# Fitting a helical minibinder to the Imm1 surface

The surface that this binder covers on Imm1, an immunity protein from Microbacteriaceae, is built from strands, loops and short helical stretches. Aromatic side chains lie among many acidic ones. The binder has 82 residues and approaches with three helices.

Target sequence: MDVREYRDALRSVLESTEAETLRRLGLISRAAAEADIEEIVLDLFVDDDAEGPFDVWARFEGESVFVTQQRLGDERQLVDVVWTESGWEPPVPDRPSGWTRADLQEALVDVVAEWLTALLPTGAADRVWVLQTPDGEIDPRELRRPGRT

Starting binder: NSKKERKLDAILRLLRKLRKSKDDDRKDKLASRIIELLRELAEDGIPLDEEEYEFLRREVGDNEILQEELEELFEEMQEAAR

Computed backbone of the complex, before any changes:
Amino acid sequence: MDVREYRDALRSVLESTEAETLRRLGLISRAAAEADIEEIVLDLFVDDDAEGPFDVWARFEGESVFVTQQRLGDERQLVDVVWTESGWEPPVPDRPSGWTRADLQEALVDVVAEWLTALLPTGAADRVWVLQTPDGEIDPRELRRPGRT
Amino acid sequence: NSKKERKLDAILRLLRKLRKSKDDDRKDKLASRIIELLRELAEDGIPLDEEEYEFLRREVGDNEILQEELEELFEEMQEAAR
């Protein structure tokens, strides 16, 4: 599977979760407004083994993750990949042969950032949304809807 | 502290996956990774206050290995703070 095929397959899986993702983004945005949060951080966790391919978790800069967890619970997670009897659900594509973890992370950041930017709720521009990795291996990416061209 | 919040968030994420897992091999791997992250907090000198500790204990639930590890780390953190 080449890079384009991987990205297309990943995008298709992410799109299958769109309705739930939109609902959770709305909840996260509303919670941020209620707490007067200026920056929402979306942490992309990338795993190397059978623990899971990746996850996206929202937190609020300036607020304890424990407070945020009490307010939002599991709904601050945007892509809930779980192991089932039939494999990963949603069925995210496997890392292509010969890819390093860094190659996988770069592809995930690119696809996820583009996908989530398109889903940001109305009023999202009132706050800064940043996609990053917890280890800081990739420069943080601000999610902003570009001017339509 | 941004570093503290990112590590705690990673731990909470893994604890959720551990609670949802029904596969013993995956549970063992998840628990080992959580212990690794907890040890990194201690090695970095990142303190947990009592409220944070109690929250983590609730999230750990009935996992005896993790409960013991968390208690040991919190005691070490409290002693180091003196």

All structures and binding outcomes here come from computation, and none has been measured. Each mutant is made from, and compared with, the best design so far, called the reference. Substitutions are always in the binder.

## The margins of the interface

The first mutant is E5->L + E52->R. In helix 1, E5 rests on target V65 and hydrogen-bonds to its backbone, while E52 in helix 3 lies against target F66. The pair seems to diminish predicted affinity. R52 still meets F66, but L5 only grazes V65, and its hydrocarbon side chain cannot form hydrogen bonds. That loss may matter, though either substitution could be responsible.

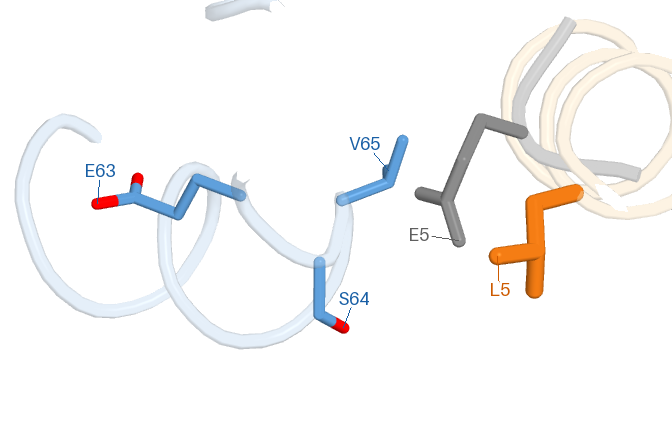
E5->L near target E63, S64 and V65, with the old side chain gray, the new one orange and target residues blue. Only one of the repeated predictions is pictured each time, with dashes for its possible hydrogen bonds; the text follows the consensus of the predictions, so the two can differ.

R39->K alters a helix 2 residue that has no lasting contact with the target. With this mutant, binding is expected to stay level with the reference. K39 keeps the charge and likewise makes no contact. A salt bridge appears between binder R33 and target E51, without evident benefit.

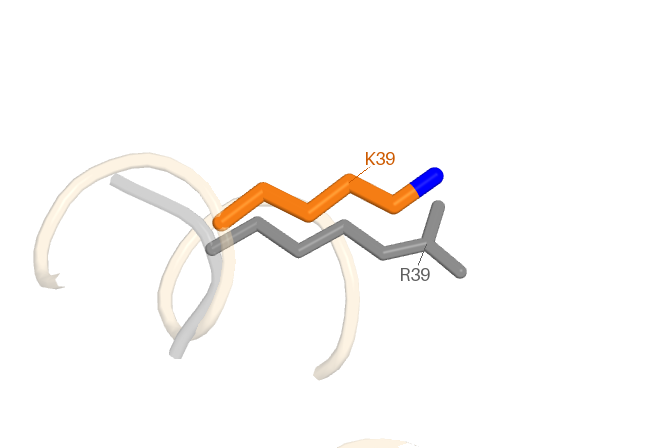
R39->K, with no target residue near enough to be drawn.

In K20->R + R33->Y, the helix 1 lysine pairs with target D80 and touches V82, and the helix 2 arginine brushes target E51. Predicted engagement is comparable to the reference. R20 preserves the salt bridge, while Y33 stays clear of the target. Binder R26 and L30 also give up contacts, an early suggestion that helix 2 contributes little.

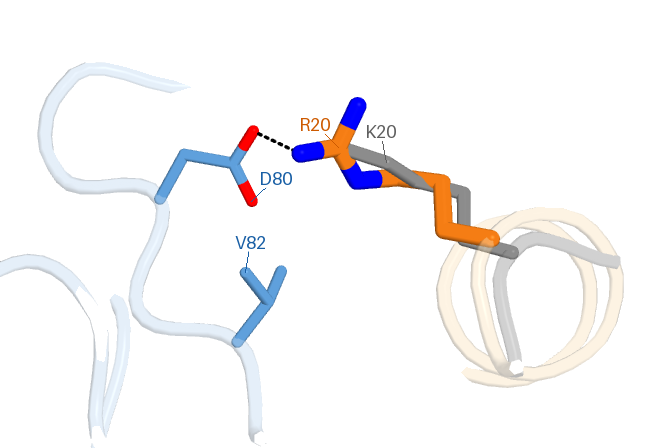
K20->R beside target D80 and V82.

R13->E + R26->Q removes two arginines. R13, in helix 1, lies against target F45 and W57 and forms salt bridges with D47 and D55. R26, in helix 2, touches target W83 and W88 and hydrogen-bonds to the A50 backbone. Relative to the reference, the model suggests that this mutant binds worse. Q26 disengages, and E13, although hydrogen-bonded to W57, puts negative charge next to D55. Trading salt bridges for repulsion is a plausible cause.

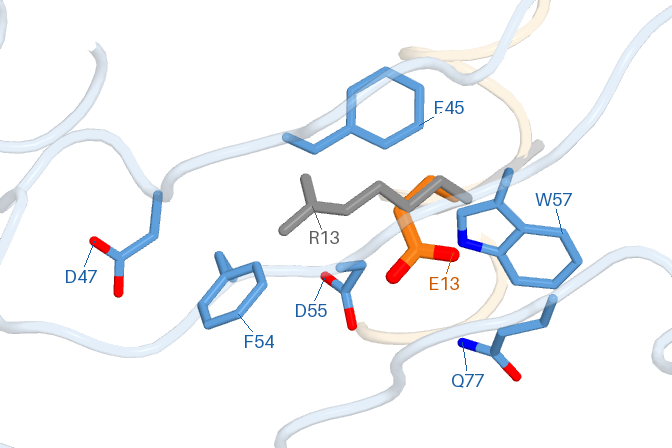
R13->E among target F45, D47, D55 and W57.

R26->M + K29->L replaces the same tryptophan-contacting arginine, along with a helix 2 lysine that skims target A50. Introducing the pair leaves predicted affinity essentially unchanged. Neither new side chain holds on to the target. The R26 contacts thus appear dispensable, which points toward position 13 as the larger problem in the previous mutant.

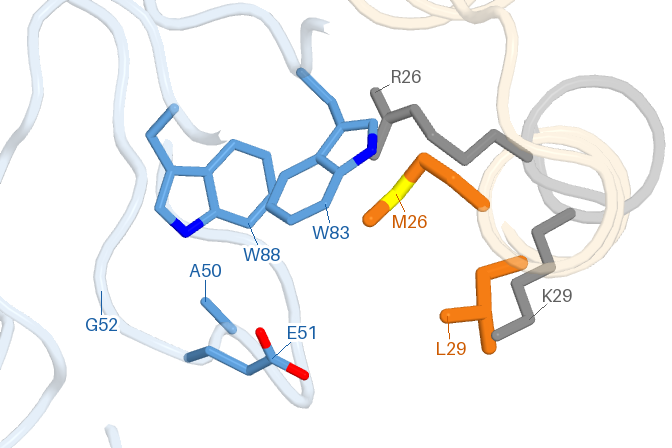
R26->M + K29->L near target A50, E51, W83 and W88.

## Helix 3 and the region around target F66

R58->H changes a helix 3 residue without a stable partner on the target. The thing to know about this substitution is that it leaves the modelled interaction much as it was. H58 finds no partner either, so shortening the side chain and removing most of its charge probably has little to disturb.

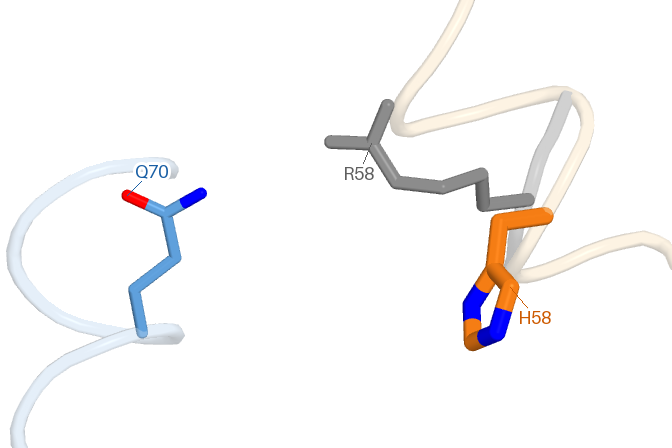
R58->H near target Q70.

E52->K reverses the charge of the glutamate lying against target F66. It seems to lower predicted affinity. K52 still touches the ring, while binder L12 loses contact with it. E52 had no salt bridge to break, so the contacts offer no clear explanation, but both mutants with a positive charge here have fared poorly.

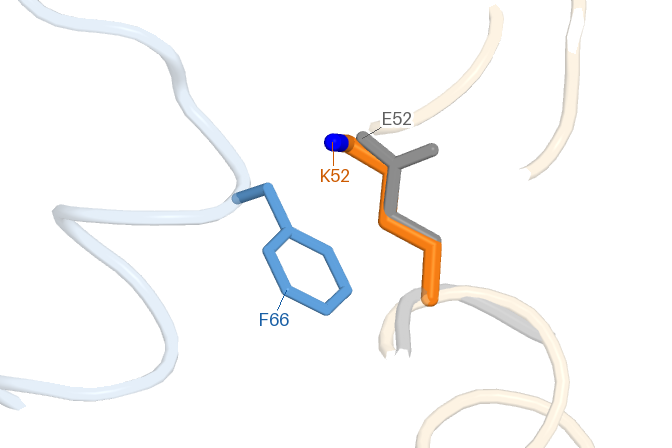
E52->K beside target F66, with the old binder superimposed on the new pose.

L12->I + R33->K changes a helix 1 leucine that rests on target F66 and the arginine at the fringe of target E51. Binding is expected to remain level with the reference. I12 meets target V65 and Q69 instead, binder L56 leaves F66, and K33 remains marginal. Isoleucine branches closer to the backbone, and the patch apparently accommodates that shape by exchanging contacts.

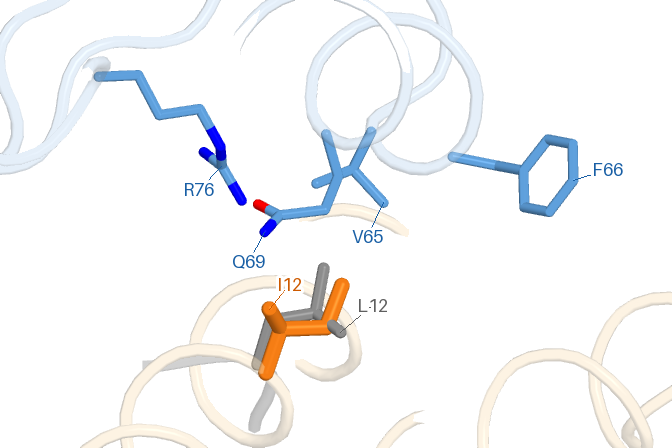
L12->I among target V65, F66, Q69 and R76.

E5->K + R58->E reverses two charges. E5 hydrogen-bonds to the backbone of target V65, whereas R58 has no regular contact. The computed effect on engagement is a reduction. K5 still touches V65 but bonds to the backbone of target E63 instead, and E58 remains unengaged. Position 5 is the likelier cause, since lysine cannot accept a hydrogen bond as glutamate does, although the two substitutions are not separated.

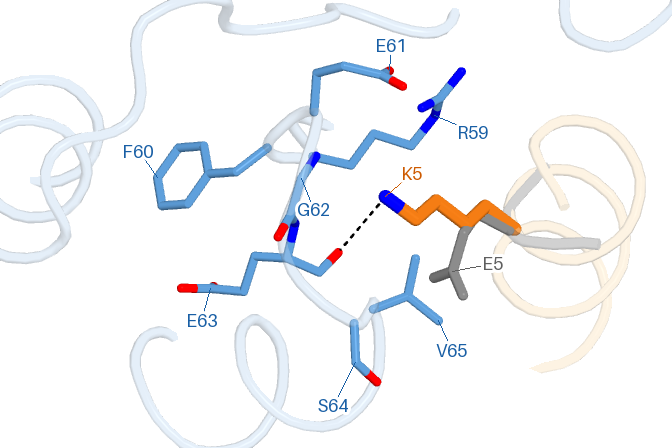
E5->K beside target R59, E63, S64 and V65.

## The acidic patch and its neighbors

K20->R + L56->F enlarges both the lysine paired with target D80 and a helix 3 leucine that lies on target F66. Relative to the reference, this mutant is predicted to bind about the same. R20 retains D80 and V82, and F56 retains F66. Each keeps the chemical character of the residue it replaces, and the added bulk brings no new partner.

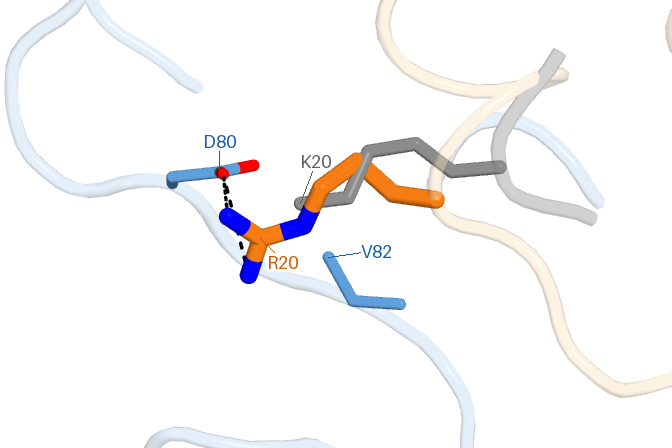
K20->R next to target D80 and V82.

Next comes R16->K + E52->L. R16, in helix 1, lies against target W57, forms salt bridges with D74 and D80, and hydrogen-bonds to Q77. E52 touches target F66. Introducing the pair decreases predicted affinity. K16 reproduces the arginine's contacts, but L52 does not settle on F66, and binder L12 also leaves the ring. Poorer coverage of F66 may contribute.

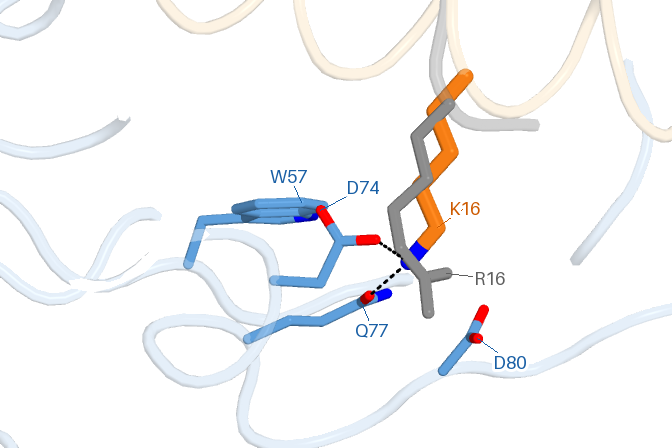
R16->K among target W57, D74, Q77 and D80.

R16->K alone tests the same arginine, with its partners W57, D74, Q77 and D80 on the target. By itself, the substitution leaves the predicted interaction about as strong as before. K16 again keeps all these partners, so a long, positively charged side chain appears sufficient. The previous decline therefore probably involves E52->L, at least in that sequence context.

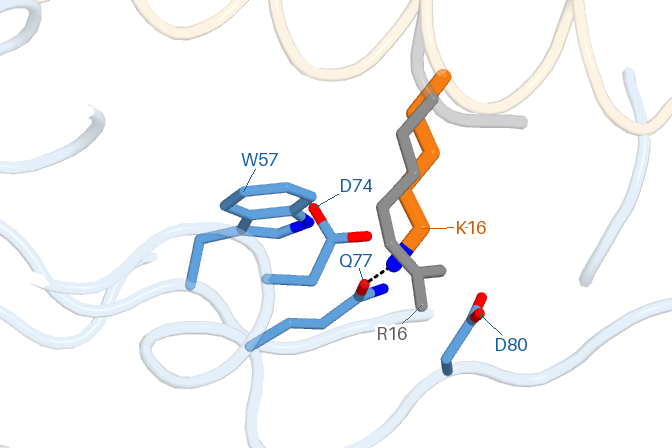
R16->K as a single substitution, with target W57, D74, Q77 and D80.

K17->H + R26->E changes a helix 1 lysine that pairs with target D55 and hydrogen-bonds to the V81 backbone, together with the arginine on target W83 and W88. The combination seems to reduce modelled affinity. H17, shorter and mostly neutral, keeps only a hydrogen bond to D55, and E26 disengages. Since methionine is tolerated at 26, the lost K17 salt bridge is a reasonable suspect, though added negative charge near an acidic target could also hurt.

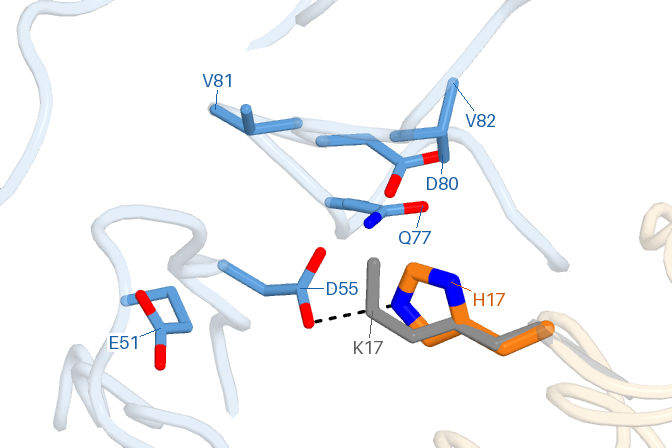
K17->H near target D55, D80 and V81.

## Helix 1 along target F45, V65 and F66

L8->V shortens a helix 1 side chain that rests on target F66. With this mutant, binding is expected to increase over the reference. V8 touches both V65 and F66 of the target, binder R16 gains packing against target D80, and binder L12 leaves F66. The smaller hydrophobic group may let the helix seat more comfortably. L8->V is carried forward into the new reference.

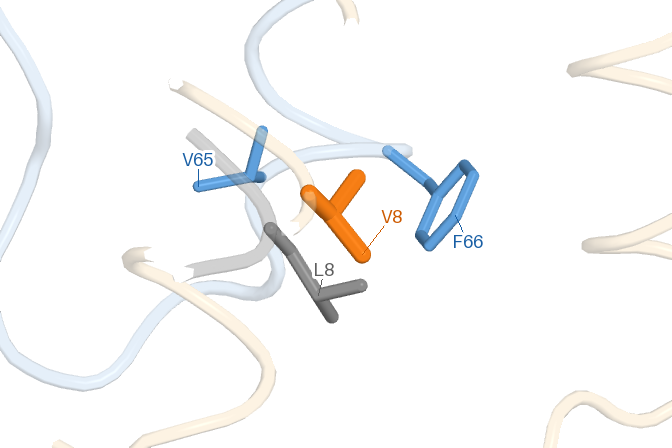
L8->V beside target V65 and F66.

A10->K + K20->L changes two helix 1 residues that, in this reference, only brush target F45 and V82, respectively. Computed engagement is comparable to the reference. K10 lies against F45 and forms a salt bridge with target D135, while L20 packs against V82. The added contacts yield no net gain, perhaps because exposed salt bridges compete with water, or because the two changes offset each other.

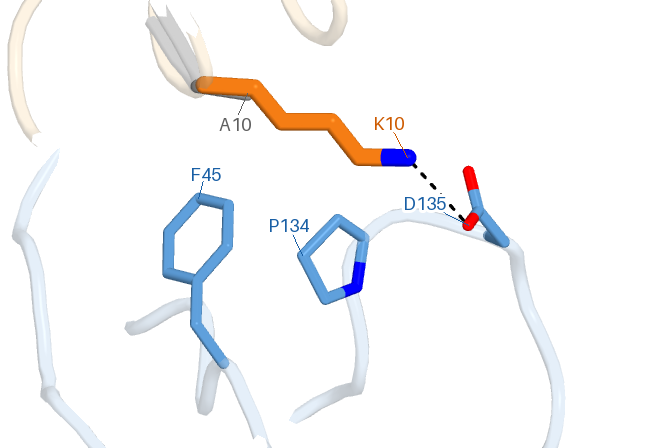
A10->K near target F45, P134 and D135.

E5->L is now tested alone, replacing a glutamate that touches target S64 and hydrogen-bonds to the V65 backbone. Relative to the reference, it probably binds worse, according to the model. L5 packs against both residues but loses the hydrogen bond. V65 begins a helical stretch, where exposed backbone NH groups typically favor an acidic partner. That would account for the poor showing of both leucine and lysine here.

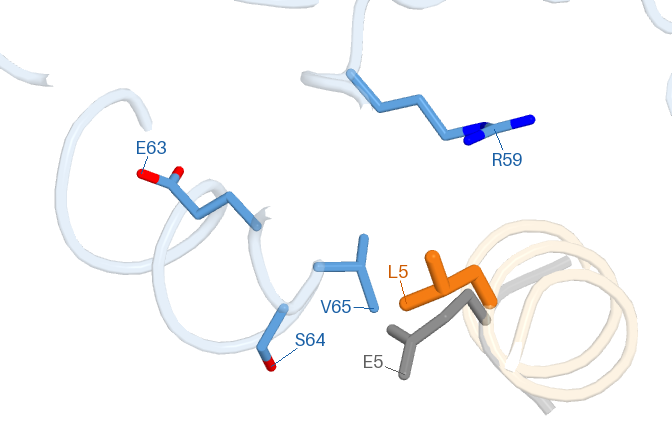
E5->L near target R59, E63, S64 and V65.

D9->A + F55->Q involves helices 1 and 3. D9 touches target V65 and pairs with R76, but also sits near the like-charged D43. F55 lies against target F66, Q69 and Q70. Introducing the pair increases predicted affinity. A9 makes only light contacts, while Q55 keeps F66 and hydrogen-bonds to Q70. Relief of repulsion, a better polar match, or both may be responsible. Both substitutions join V8 in the reference.

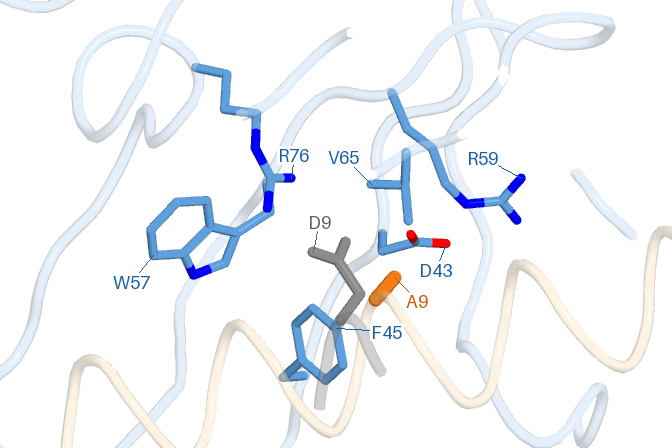
D9->A among target D43, F45, R59, V65 and R76.

A9->Y + E52->Y puts tyrosine in place of the alanine that grazes target D43, F45, R59 and V65, and of the glutamate on target F66. The point to note is that the pair weakens the predicted interaction. Y9 contacts target W57, A58, R59, V65 and R76, and Y52 hydrogen-bonds to target S64 while keeping F66. However, binder R6 loses its packing on target P134, and binder L48 leaves F66. The large rings may displace their neighbors.

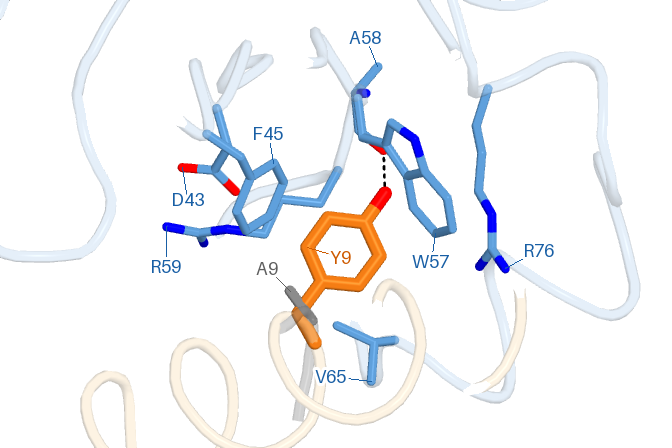
A9->Y among target D43, W57, A58, R59, V65 and R76.

L12->Q + E52->L changes the leucine that now lies against target V65 and Q69, and the glutamate on target F66. The pair seems to enhance predicted affinity. Q12 touches V65 and F66 and hydrogen-bonds to the V65 backbone and to target R76, while binder E5 loses its own bond to V65. L52 now rests on F66, unlike in its earlier test. Glutamine may satisfy polar groups that leucine could not, but neither substitution can take sole credit. Both are kept.

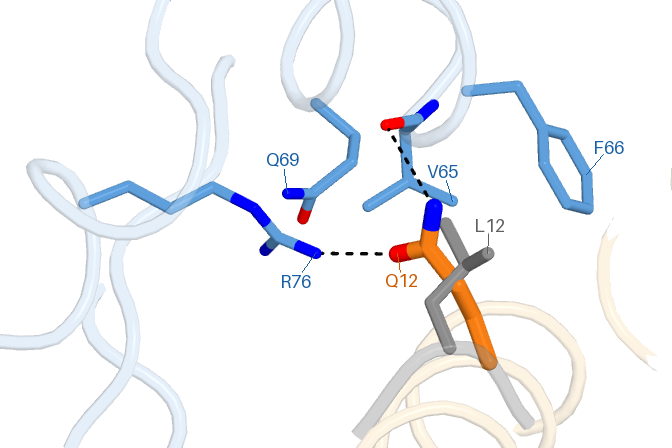
L12->Q among target V65, F66, Q69 and R76.

## The interface as a whole

This mutant is the best design overall, carrying L8->V + D9->A + L12->Q + E52->L + F55->Q. It is predicted to bind far better than the starting binder, and its modelled interface is a confident one.

Final binder: NSKKERKVAAIQRLLRKLRKSKDDDRKDKLASRIIELLRELAEDGIPLDEELYEQLRREVGDNEILQEELEELFEEMQEAAR

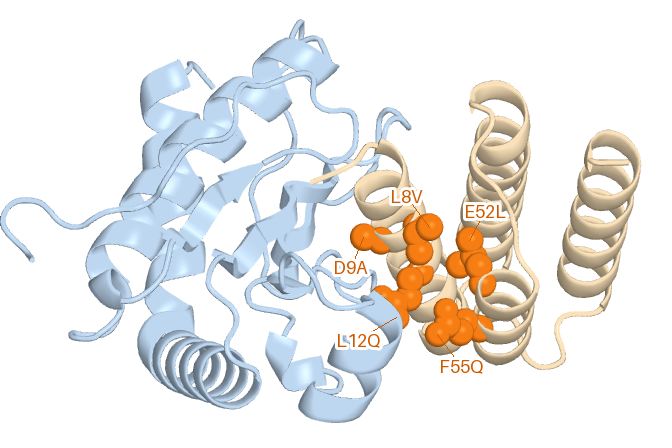
The final complex, with the target pale blue, the binder pale orange and side chains that differ from the start as orange spheres.

The predictions favor long, positive side chains on helix 1 facing the target's acidic patch. Binder R13 pairs with target D47 and D55 while lying against F45 and W57, and binder K17 pairs with D55 and D80. Position 16, against target W57, accepts arginine or lysine. Binder R6 adds a backbone hydrogen bond at target P134, whereas position 20 and the tested helix 2 positions appear more permissive.

Around target V65 and F66, the predictions favor modest side chains with well-placed polar groups. Binder V8, Q12, L52, Q55, L56 and E59 surround F66, Q12 supplies hydrogen bonds, and position 9 stays small. Of the retained substitutions, only V8 shows its benefit alone, and the value of L52 appears to depend on context. Glutamate remains preferred at position 5, although its hydrogen bond is absent from the final model.

The predictions argue against leucine at 5 and positive charge at 52. On the evidence of paired substitutions, they also discourage lysine at 5, loss of positive charge at 13 or 17, and tyrosines at 9 and 52 together. On this surface, they favor matching charge and size over simply adding contacts.